Substitutions in a minibinder against a DUF1844 domain-containing protein

The target was a DUF1844 domain-containing protein from the FCB group of bacteria.

Target sequence: MPVDKDLFLQLVIMFQTAAYQQMGKVKNPLTDKMEKDLAQAQFSIDMLGMLEEKTKGNLSEEEKKYLELALYELRMNYLDEVKKEGEGKSTETEKSS

Starting minibinder: MLSRKFDEIRRKIKERVPDIDPDLIDEQLDAMKSLFAELLGVDDDDDDDDDDDDARAARFVSLFKPPLVLFVVKFARIRQRRRRRRQ

This is the structural model for those sequences.
């Protein structure tokens, strides 16, 4: 994966990572805590969607496909997390560590 | 200003992961800074980083500080491993 040569893909991956961290799926490396904020996750996903619009017509086929798939997966994960929050439940804590 | 916020992040990363080549950390952060500036429409020294551009850039960096750290560390490690293995 030529991410070190394609700064745009690096940026996309950074937003993708941001959304996952804000959904509580990846630890905050500065605090070593899982910190969940779905409003921020939504904002990160929206920023990536805006990036897709601003770059329309300027992306390679690979970049376009990656971005489309990344947004789709993020949105699905976001909806799943919102659904879990609506249930208001801690069925099983993922903090085994 | 973008530069100052990135310098703070640079220092934090180097303290937390001293096993990664600091030049690779710098390289990734500088690349990200350039992309952020371009994406946000913030020129490094256009007019005078007015409230609009600076506020947007500051909010952007503040929102993404933790994942930016994750990203930079991840890619610097990948580049460090690839240099040792591929060459």
């Amino acid at each position: 994966m030529p991410v070190d040569k394609d700064l745009f893909l690096q940026l996309v991956i950074m937003f993708q990572t941001a959304a996952y961290q804000q959904m509580g799926k990846v630890k905050n490396p500065l605090t070593d805590k899982m910190e969940k904020d779905l409003a921020q996750a939504q904002f990160s996903i929206d920023m990536l969607g805006m990036l897709e619009e601003k770059t329309k017509g300027n992306l390679s086929e690979e970049e376009k496909k990656y971005l489309e798939l990344a947004l789709y997966e993020l949105r699905m994960n976001y909806l799943d997390e919102v659904k879990k929050e609506g249930e208001g439940k801690s069925t099983e804590t993922e903090k085994s560590s | 200003m973008l530069s100052r916020k990135f310098d703070e992040i640079r220092r934090k990363i180097k303290e937390r992961v001293p096993d990664i080549d600091p030049d690779l950390i710098d390289e990734q952060l500088d690349a990200m800074k350039s992309l952020f500036a371009e994406l946000l429409g913030v020129d490094d020294d256009d007019d005078d980083d007015d409230d609009d551009d600076d506020a947007r850039a500051a909010r952007f960096v503040s929102l993404f500080k933790p994942p930016l750290v994750l990203f930079v560390v991840k890619f610097a490690r990948i580049r460090q491993r690839r240099r040792r293995r591929r060459q």

All structures and binding outcomes here were predicted from models of the target–binder complex, and none was measured.

The first variant combined P67R and R82N, both in the binder's third helix. Pro67 had rested against the target's Thr17 and Ala18, while Arg82 only grazed the target's Met1. The variant ranked worse than the starting design, which remained the reference, meaning the best design so far and the parent of each new variant. No reliable bound pose emerged. A long, charged arginine may have been hard to fit where a compact proline had met the target's helix, although the effect of R82N could not be separated out.

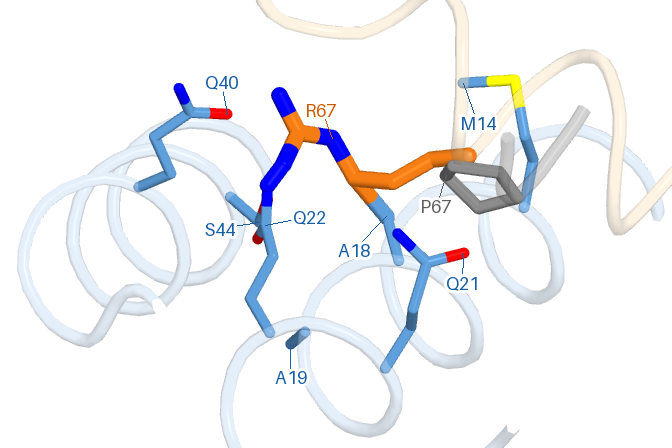
P67R near the target's Met14, Ala18 and Gln21, with the old side chain in gray, the new one in orange and target residues in blue. The close-ups each come from a single predicted structure, whose polar contacts are dashed; the text counts only contacts that most of the models share.

L35V shortened a side chain in the second helix that lay against the target's Leu7 and Leu11. The ranking was essentially unchanged, and Leu35 was kept. Valine still reached the target's Leu11 but no longer met Leu7. This greasy patch apparently tolerated a smaller side chain that was still nonpolar.

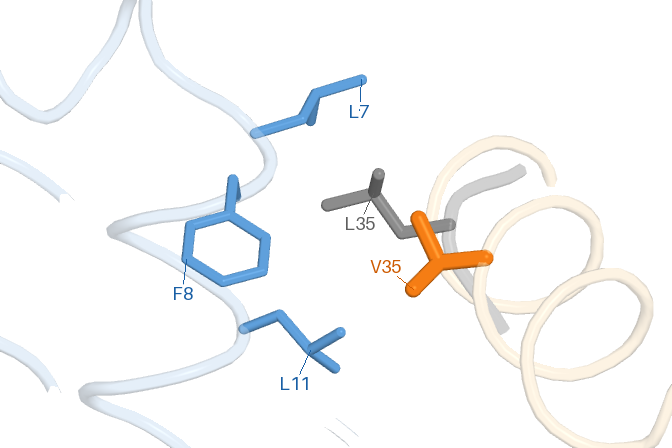
L35V beside the target's Leu7, Phe8 and Leu11.

L35R changed the same position, this time together with L39M one turn along the helix. Both binder leucines had touched the target's Leu11, and Leu35 had also touched Leu7. The pair was predicted to weaken binding and was dropped. The model could not place the binder with confidence. Methionine is a fairly mild replacement for leucine, so the likelier cause was the charge of arginine against a hydrophobic surface, but neither substitution was tested alone.

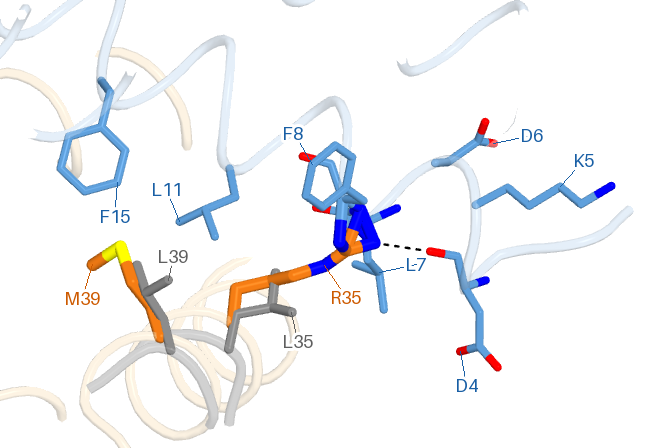
L35R and L39M with the target's Leu7, Phe8, Leu11 and Phe15.

F36L and F71T replaced two aromatic rings. Phe36, in the second helix, had leaned on the target's Leu11 and Met14, and Phe71, in the third, had covered its Gln10, Ile13 and Met14. This variant ranked better and became the reference. Leu36 only brushed the former partners of Phe36, and Thr71 kept just Met14. Elsewhere, the binder's Leu68 came to rest on the target's Met14, and Leu63 left the target's Phe43. Two rings converging on one methionine may have crowded the interface, with smaller side chains letting the helices settle differently. The gain belonged to the pair.

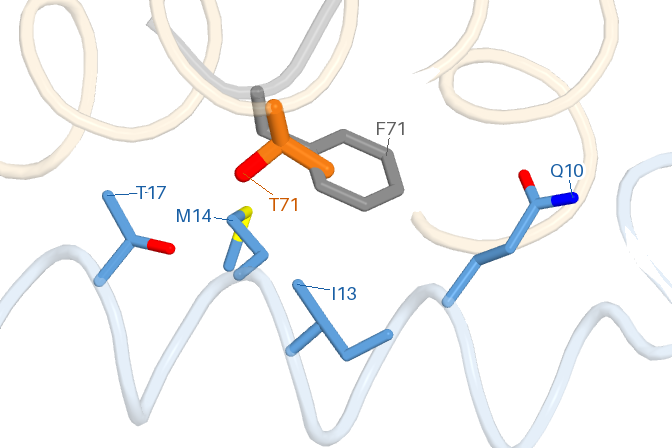
F71T facing the target's Gln10, Ile13, Met14 and Thr17.

T71H and F75I came next, on successive turns of the third helix. Thr71 had sat on the target's Met14, and Phe75 had spanned its Val3, Gln10 and Ile13. The result ranked below the reference and was not kept. His71 lay against the target's Gln10 and formed a hydrogen bond with it but gave up Met14, while Ile75 retained only Val3. The new hydrogen bond probably did not repay the lost nonpolar packing, since an exposed glutamine can bond just as readily to water.

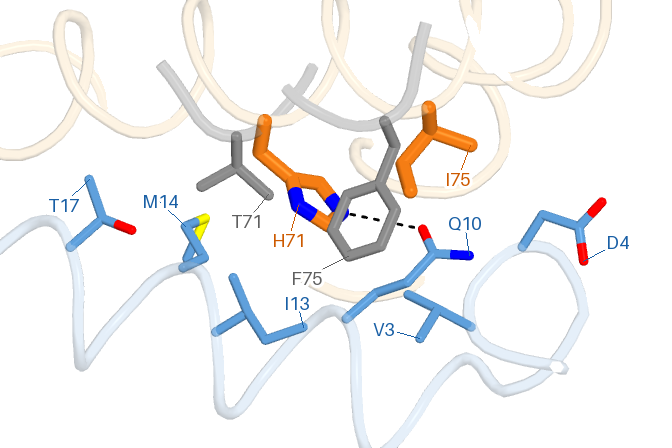
T71H and F75I alongside the target's Val3, Gln10, Ile13 and Met14.

Another variant paired M32R in the second helix with R79K in the third. Met32 had been in contact with the target's Met14, and Arg79 had only skimmed the target's Asp4. Predicted binding weakened sharply, and both substitutions were discarded. There was no dependable pose to inspect. R79K preserved a positive charge at the margin of the interface, so suspicion fell mainly on M32R, which would have brought a charge into a nonpolar contact.

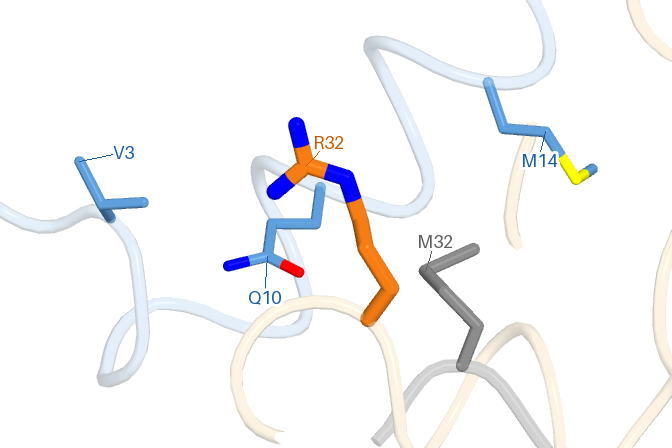
M32R, laid onto the earlier design's pose, with the target's Val3, Gln10 and Met14.

L63P was tried alone. Leu63, in the third helix, had only slight contact with the target's Gln22 and Gln40. The variant ranked far worse, so the reference stood. It produced no trustworthy complex, and the faint contacts of the leucine did not explain so large a drop. Proline restricts the backbone and lacks an amide hydrogen, so in this particular sequence it may have disturbed the stretch carrying the binder's Phe60 and Phe64.

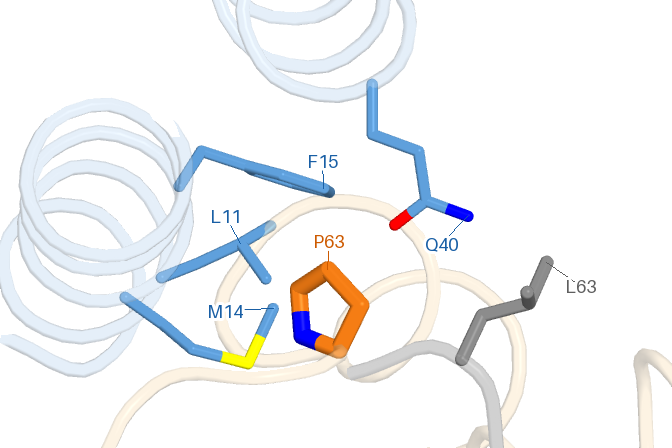
L63P, laid onto the earlier design's pose, near the target's Met14, Phe15 and Gln40.

A31I enlarged a residue in the second helix that just reached the target's Leu7. This single substitution was predicted to strengthen binding greatly, and it was carried forward. Ile31 made only light contact with the target's Leu7 and Gln10. The binder's Phe75 gained the target's Asp4 as a partner, while Leu68 lost its contact with the target's Met14. These small changes did not account for the size of the gain. The larger hydrophobic side chain may have filled space at the edge of the interface or steadied the binder's own helices.

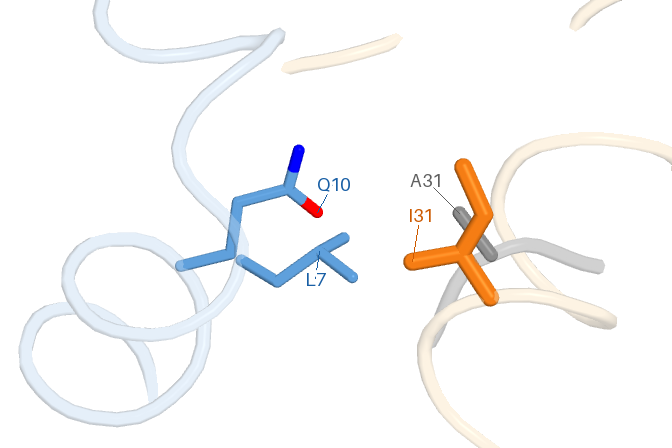
A31I next to the target's Leu7 and Gln10.

A55R and K65A were both made in the third helix. Ala55 had no lasting contact with the target, whereas Lys65 had lain along Leu30 in a target loop. The variant ranked better and took over as the reference. Arg55 likewise stayed clear of the target, and Ala65 scarcely met its Leu30. The binder's Arg86 also moved close to the like-charged Lys5 of the target. The contacts offered no explanation for the improvement. Removing a charge beside a leucine might have helped, as might placing an arginine near the binder's own run of aspartates.

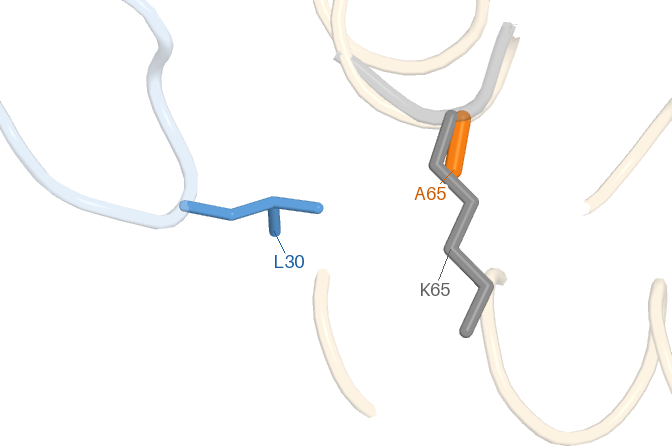
K65A beside the target's Leu30.

K12A, L29A, L63P and P67A were then introduced together. Lys12, in the first helix, had grazed the target's Leu30, and Leu29, in the second, had no steady partner on the target. In the third helix, Leu63 had by now drifted out of contact, and Pro67 still sat on the target's Thr17 and Ala18. The combination was predicted to strengthen binding, and all four substitutions entered the reference. Ala12 and Ala29 behaved much like their predecessors, Ala67 held the same partners as the proline, and Pro63 settled against the target's Gln40. The binder's Met32, Phe60 and Phe64 picked up the target's Gln10, Met47 and Met14, respectively.

L63P had thus ranked far worse alone in an earlier background, yet was part of a better design here. One possible reason was that the earlier variant had prolines at 63, 66 and 67, whereas P67A removed one and may have freed the backbone to accept Pro63. Other substitutions had also accumulated, so no single one could take the credit.

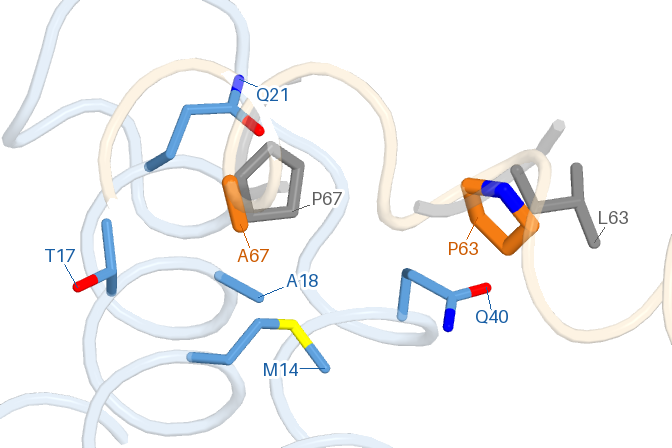
P67A and L63P with the target's Thr17, Ala18, Gln21 and Gln40.

D49E lengthened an acidic side chain in the loop between the binder's second and third helices, where Asp49 had no regular contact with the target. It made no appreciable difference to the ranking and was not adopted. Glu49 also stayed away from the target, so the same charge presumably remained in much the same surroundings.

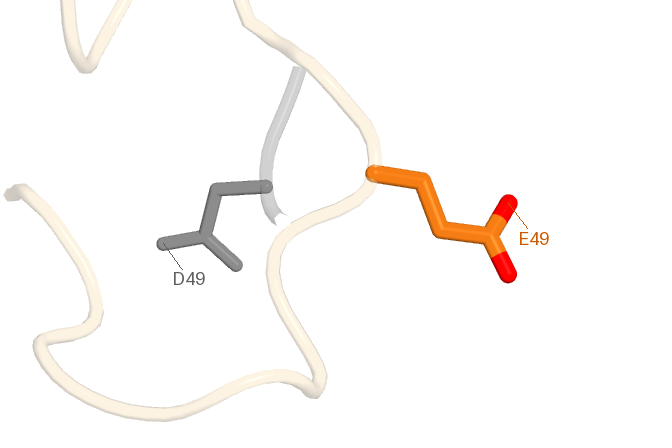
D49E, with no target residue close enough to be drawn.

V17A, in the loop after the first helix, was combined with D52E in the third helix. Neither original residue had touched the target consistently. The variant ranked about level with the reference, which was retained. Ala17 and Glu52 formed no steady contacts either, and these modest changes probably left the binding face intact.

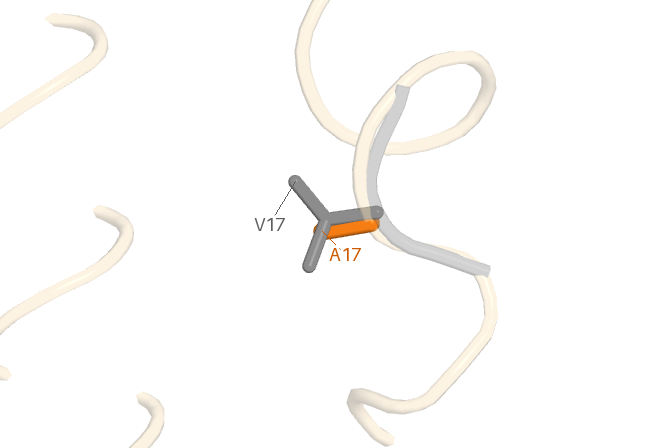
V17A, shown without any target residue in range.

R10K in the first helix and L24D in the second also altered residues that lay off the binding surface. Predicted binding stayed about the same, and neither was kept. The new side chains did not engage the target, although the binder's Lys74 slipped off the target's Ile13. That contact seemed to matter little, and position 24 accepted a charge without evident cost.

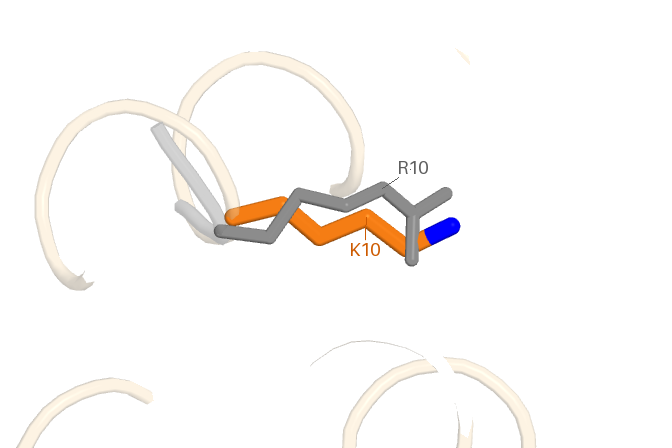
R10K, with no target residue near enough to appear.

Q80A and R81A trimmed two polar residues late in the third helix, neither of which had a stable contact with the target. The ranking barely moved, and the reference did not change. The alanines stayed out of the interface, and the binder's Arg86 was no longer near the target's Lys5. Separating those like charges brought no clear benefit, perhaps because water already screened them at the exposed end of the helix.

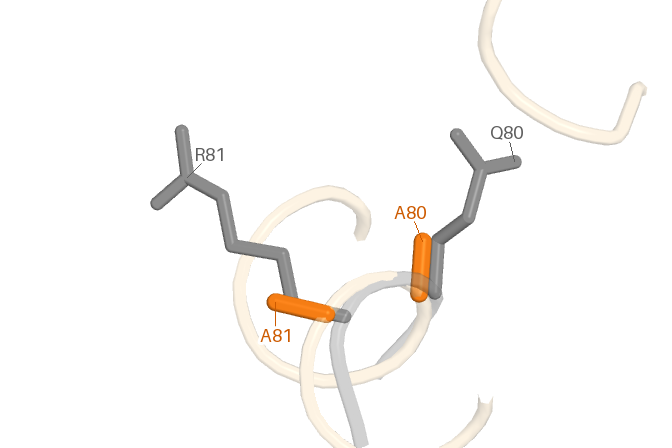
Q80A and R81A, with no target residue within drawing distance.

P63R was paired with T71F, which restored the starting residue at position 71. Pro63 had touched the target's Gln40, and Thr71 by this stage fitted against its Ile13, Met14 and Thr17. The variant ranked far worse and was set aside. Arg63 still met the target's Gln40, and Phe71 covered its Gln10, Ile13 and Met14. The binder's Leu70 gained the target's Gln21 and Val26, but Met32 lost Gln10, and Phe60 came away from both Phe43 and Met47 of the target. Either larger side chain could have shifted the binder enough to lift Phe60 off that hydrophobic patch. The result agreed with the earlier hint that position 71 suited a small residue, without proving it.

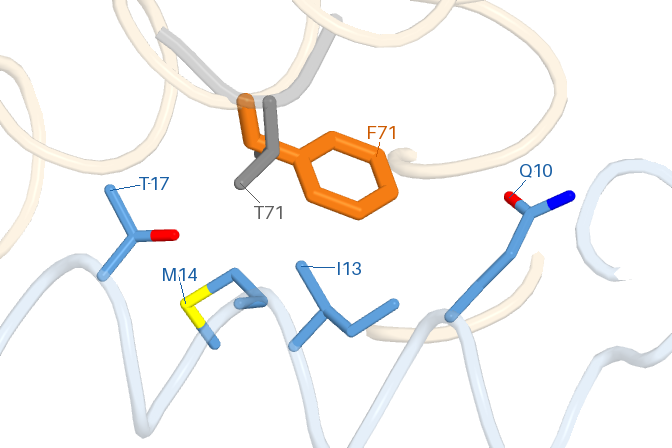
T71F against the target's Gln10, Ile13, Met14 and Thr17.

I31H and L70Y put polar rings in place of two aliphatic side chains. Ile31 had lightly touched the target's Leu7 and Gln10, and Leu70 had been lodged against its Thr17 and Pro29. Together they were predicted to weaken binding severely, and they were rejected. His31 had no steady contact with the target, Tyr70 kept Thr17 but lost Pro29, and the binder's Thr71 left the target's Thr17. Several additions failed to compensate: the binder's Leu36 met the target's Leu11, Ala67 met Met14, and Pro66 exchanged its packing on Gln21 for a backbone hydrogen bond. Losing isoleucine at 31 was a plausible cause, given the earlier effect of A31I, but tyrosine may also have fitted poorly beside the target's loop.

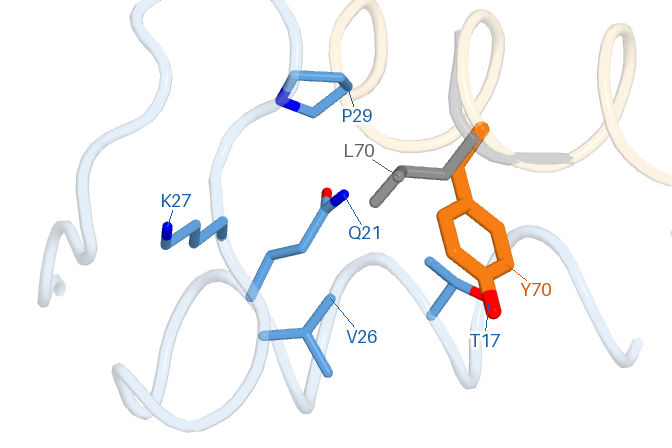
L70Y near the target's Thr17, Gln21, Val26 and Pro29.

R10K was also tested by itself, at a position where Arg10 had no sustained contact with the target. It ranked on a par with the reference and was left out. Lys10 remained off the interface too, and the binder's Arg86 again moved away from the target's Lys5. Exchanging one positive residue for another outside the binding site was apparently neutral.

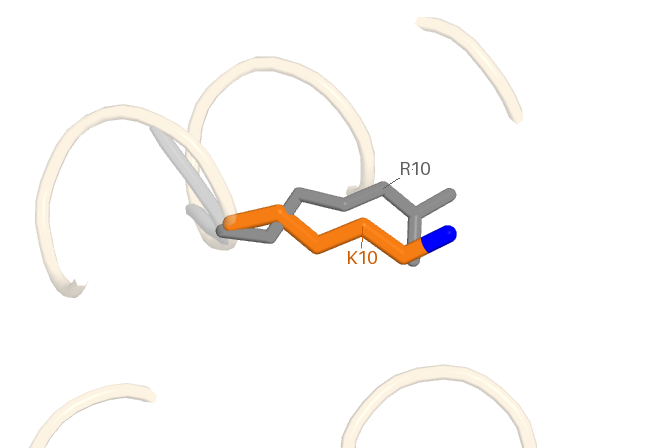
R10K on its own, with no target residue close enough to show.

The best design overall was the one produced by K12A, L29A, L63P and P67A, which also carried A31I, F36L, A55R, K65A and F71T. It ranked far better than the starting design, and its interface was predicted with confidence.

Final sequence: MLSRKFDEIRRAIKERVPDIDPDLIDEQADIMKSLLAELLGVDDDDDDDDDDDDRRAARFVSPFAPALVLTVVKFARIRQRRRRRRQ

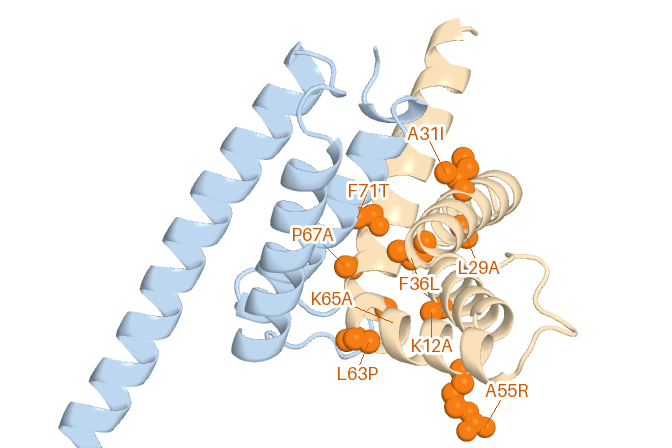
The whole final complex, with the target in pale blue, the binder in pale orange and the side chains that differ from the start as orange spheres.

The predictions favored a largely nonpolar face built from the binder's second and third helices. Phe60 and Phe64 supplied large rings to the target's Phe15 and Phe43, with Phe60 also reaching Met47 and Phe64 reaching Met14 and Ala18. Neither was ever substituted, so their importance was inferred from contacts. Flexible hydrophobic residues at binder positions 32, 35, 39 and 68 covered the target's Leu7, Met14 and Phe15, and valine was tolerated at 35. Isoleucine at 31 gave the one large gain traceable to a single substitution. Small side chains appeared to suit 67 and 71, which faced the target's helix from Ile13 to Ala18, while Phe75 spanned its Val3, Gln10 and Ile13. The binder's Pro66, Val69 and Leu70 met the target's loop around Pro29 and Leu30. Polar links lay around the rim, from the binder's Arg16 to that loop's backbone, Gln28 to the target's Gln10, and Arg82 to the target's Asp4.

The predictions disfavored variants with arginine at 32, 35, 63 or 67, those that put a ring back at 71, and the one with polar rings at 31 and 70, although each of these changes came with a second substitution. Proline at 63 was favored only in a later background that included Ala67. Changes away from the target were mostly neutral, and the designs that ranked better kept the hydrophobic face free of added charge and limited bulk where the helices came closest.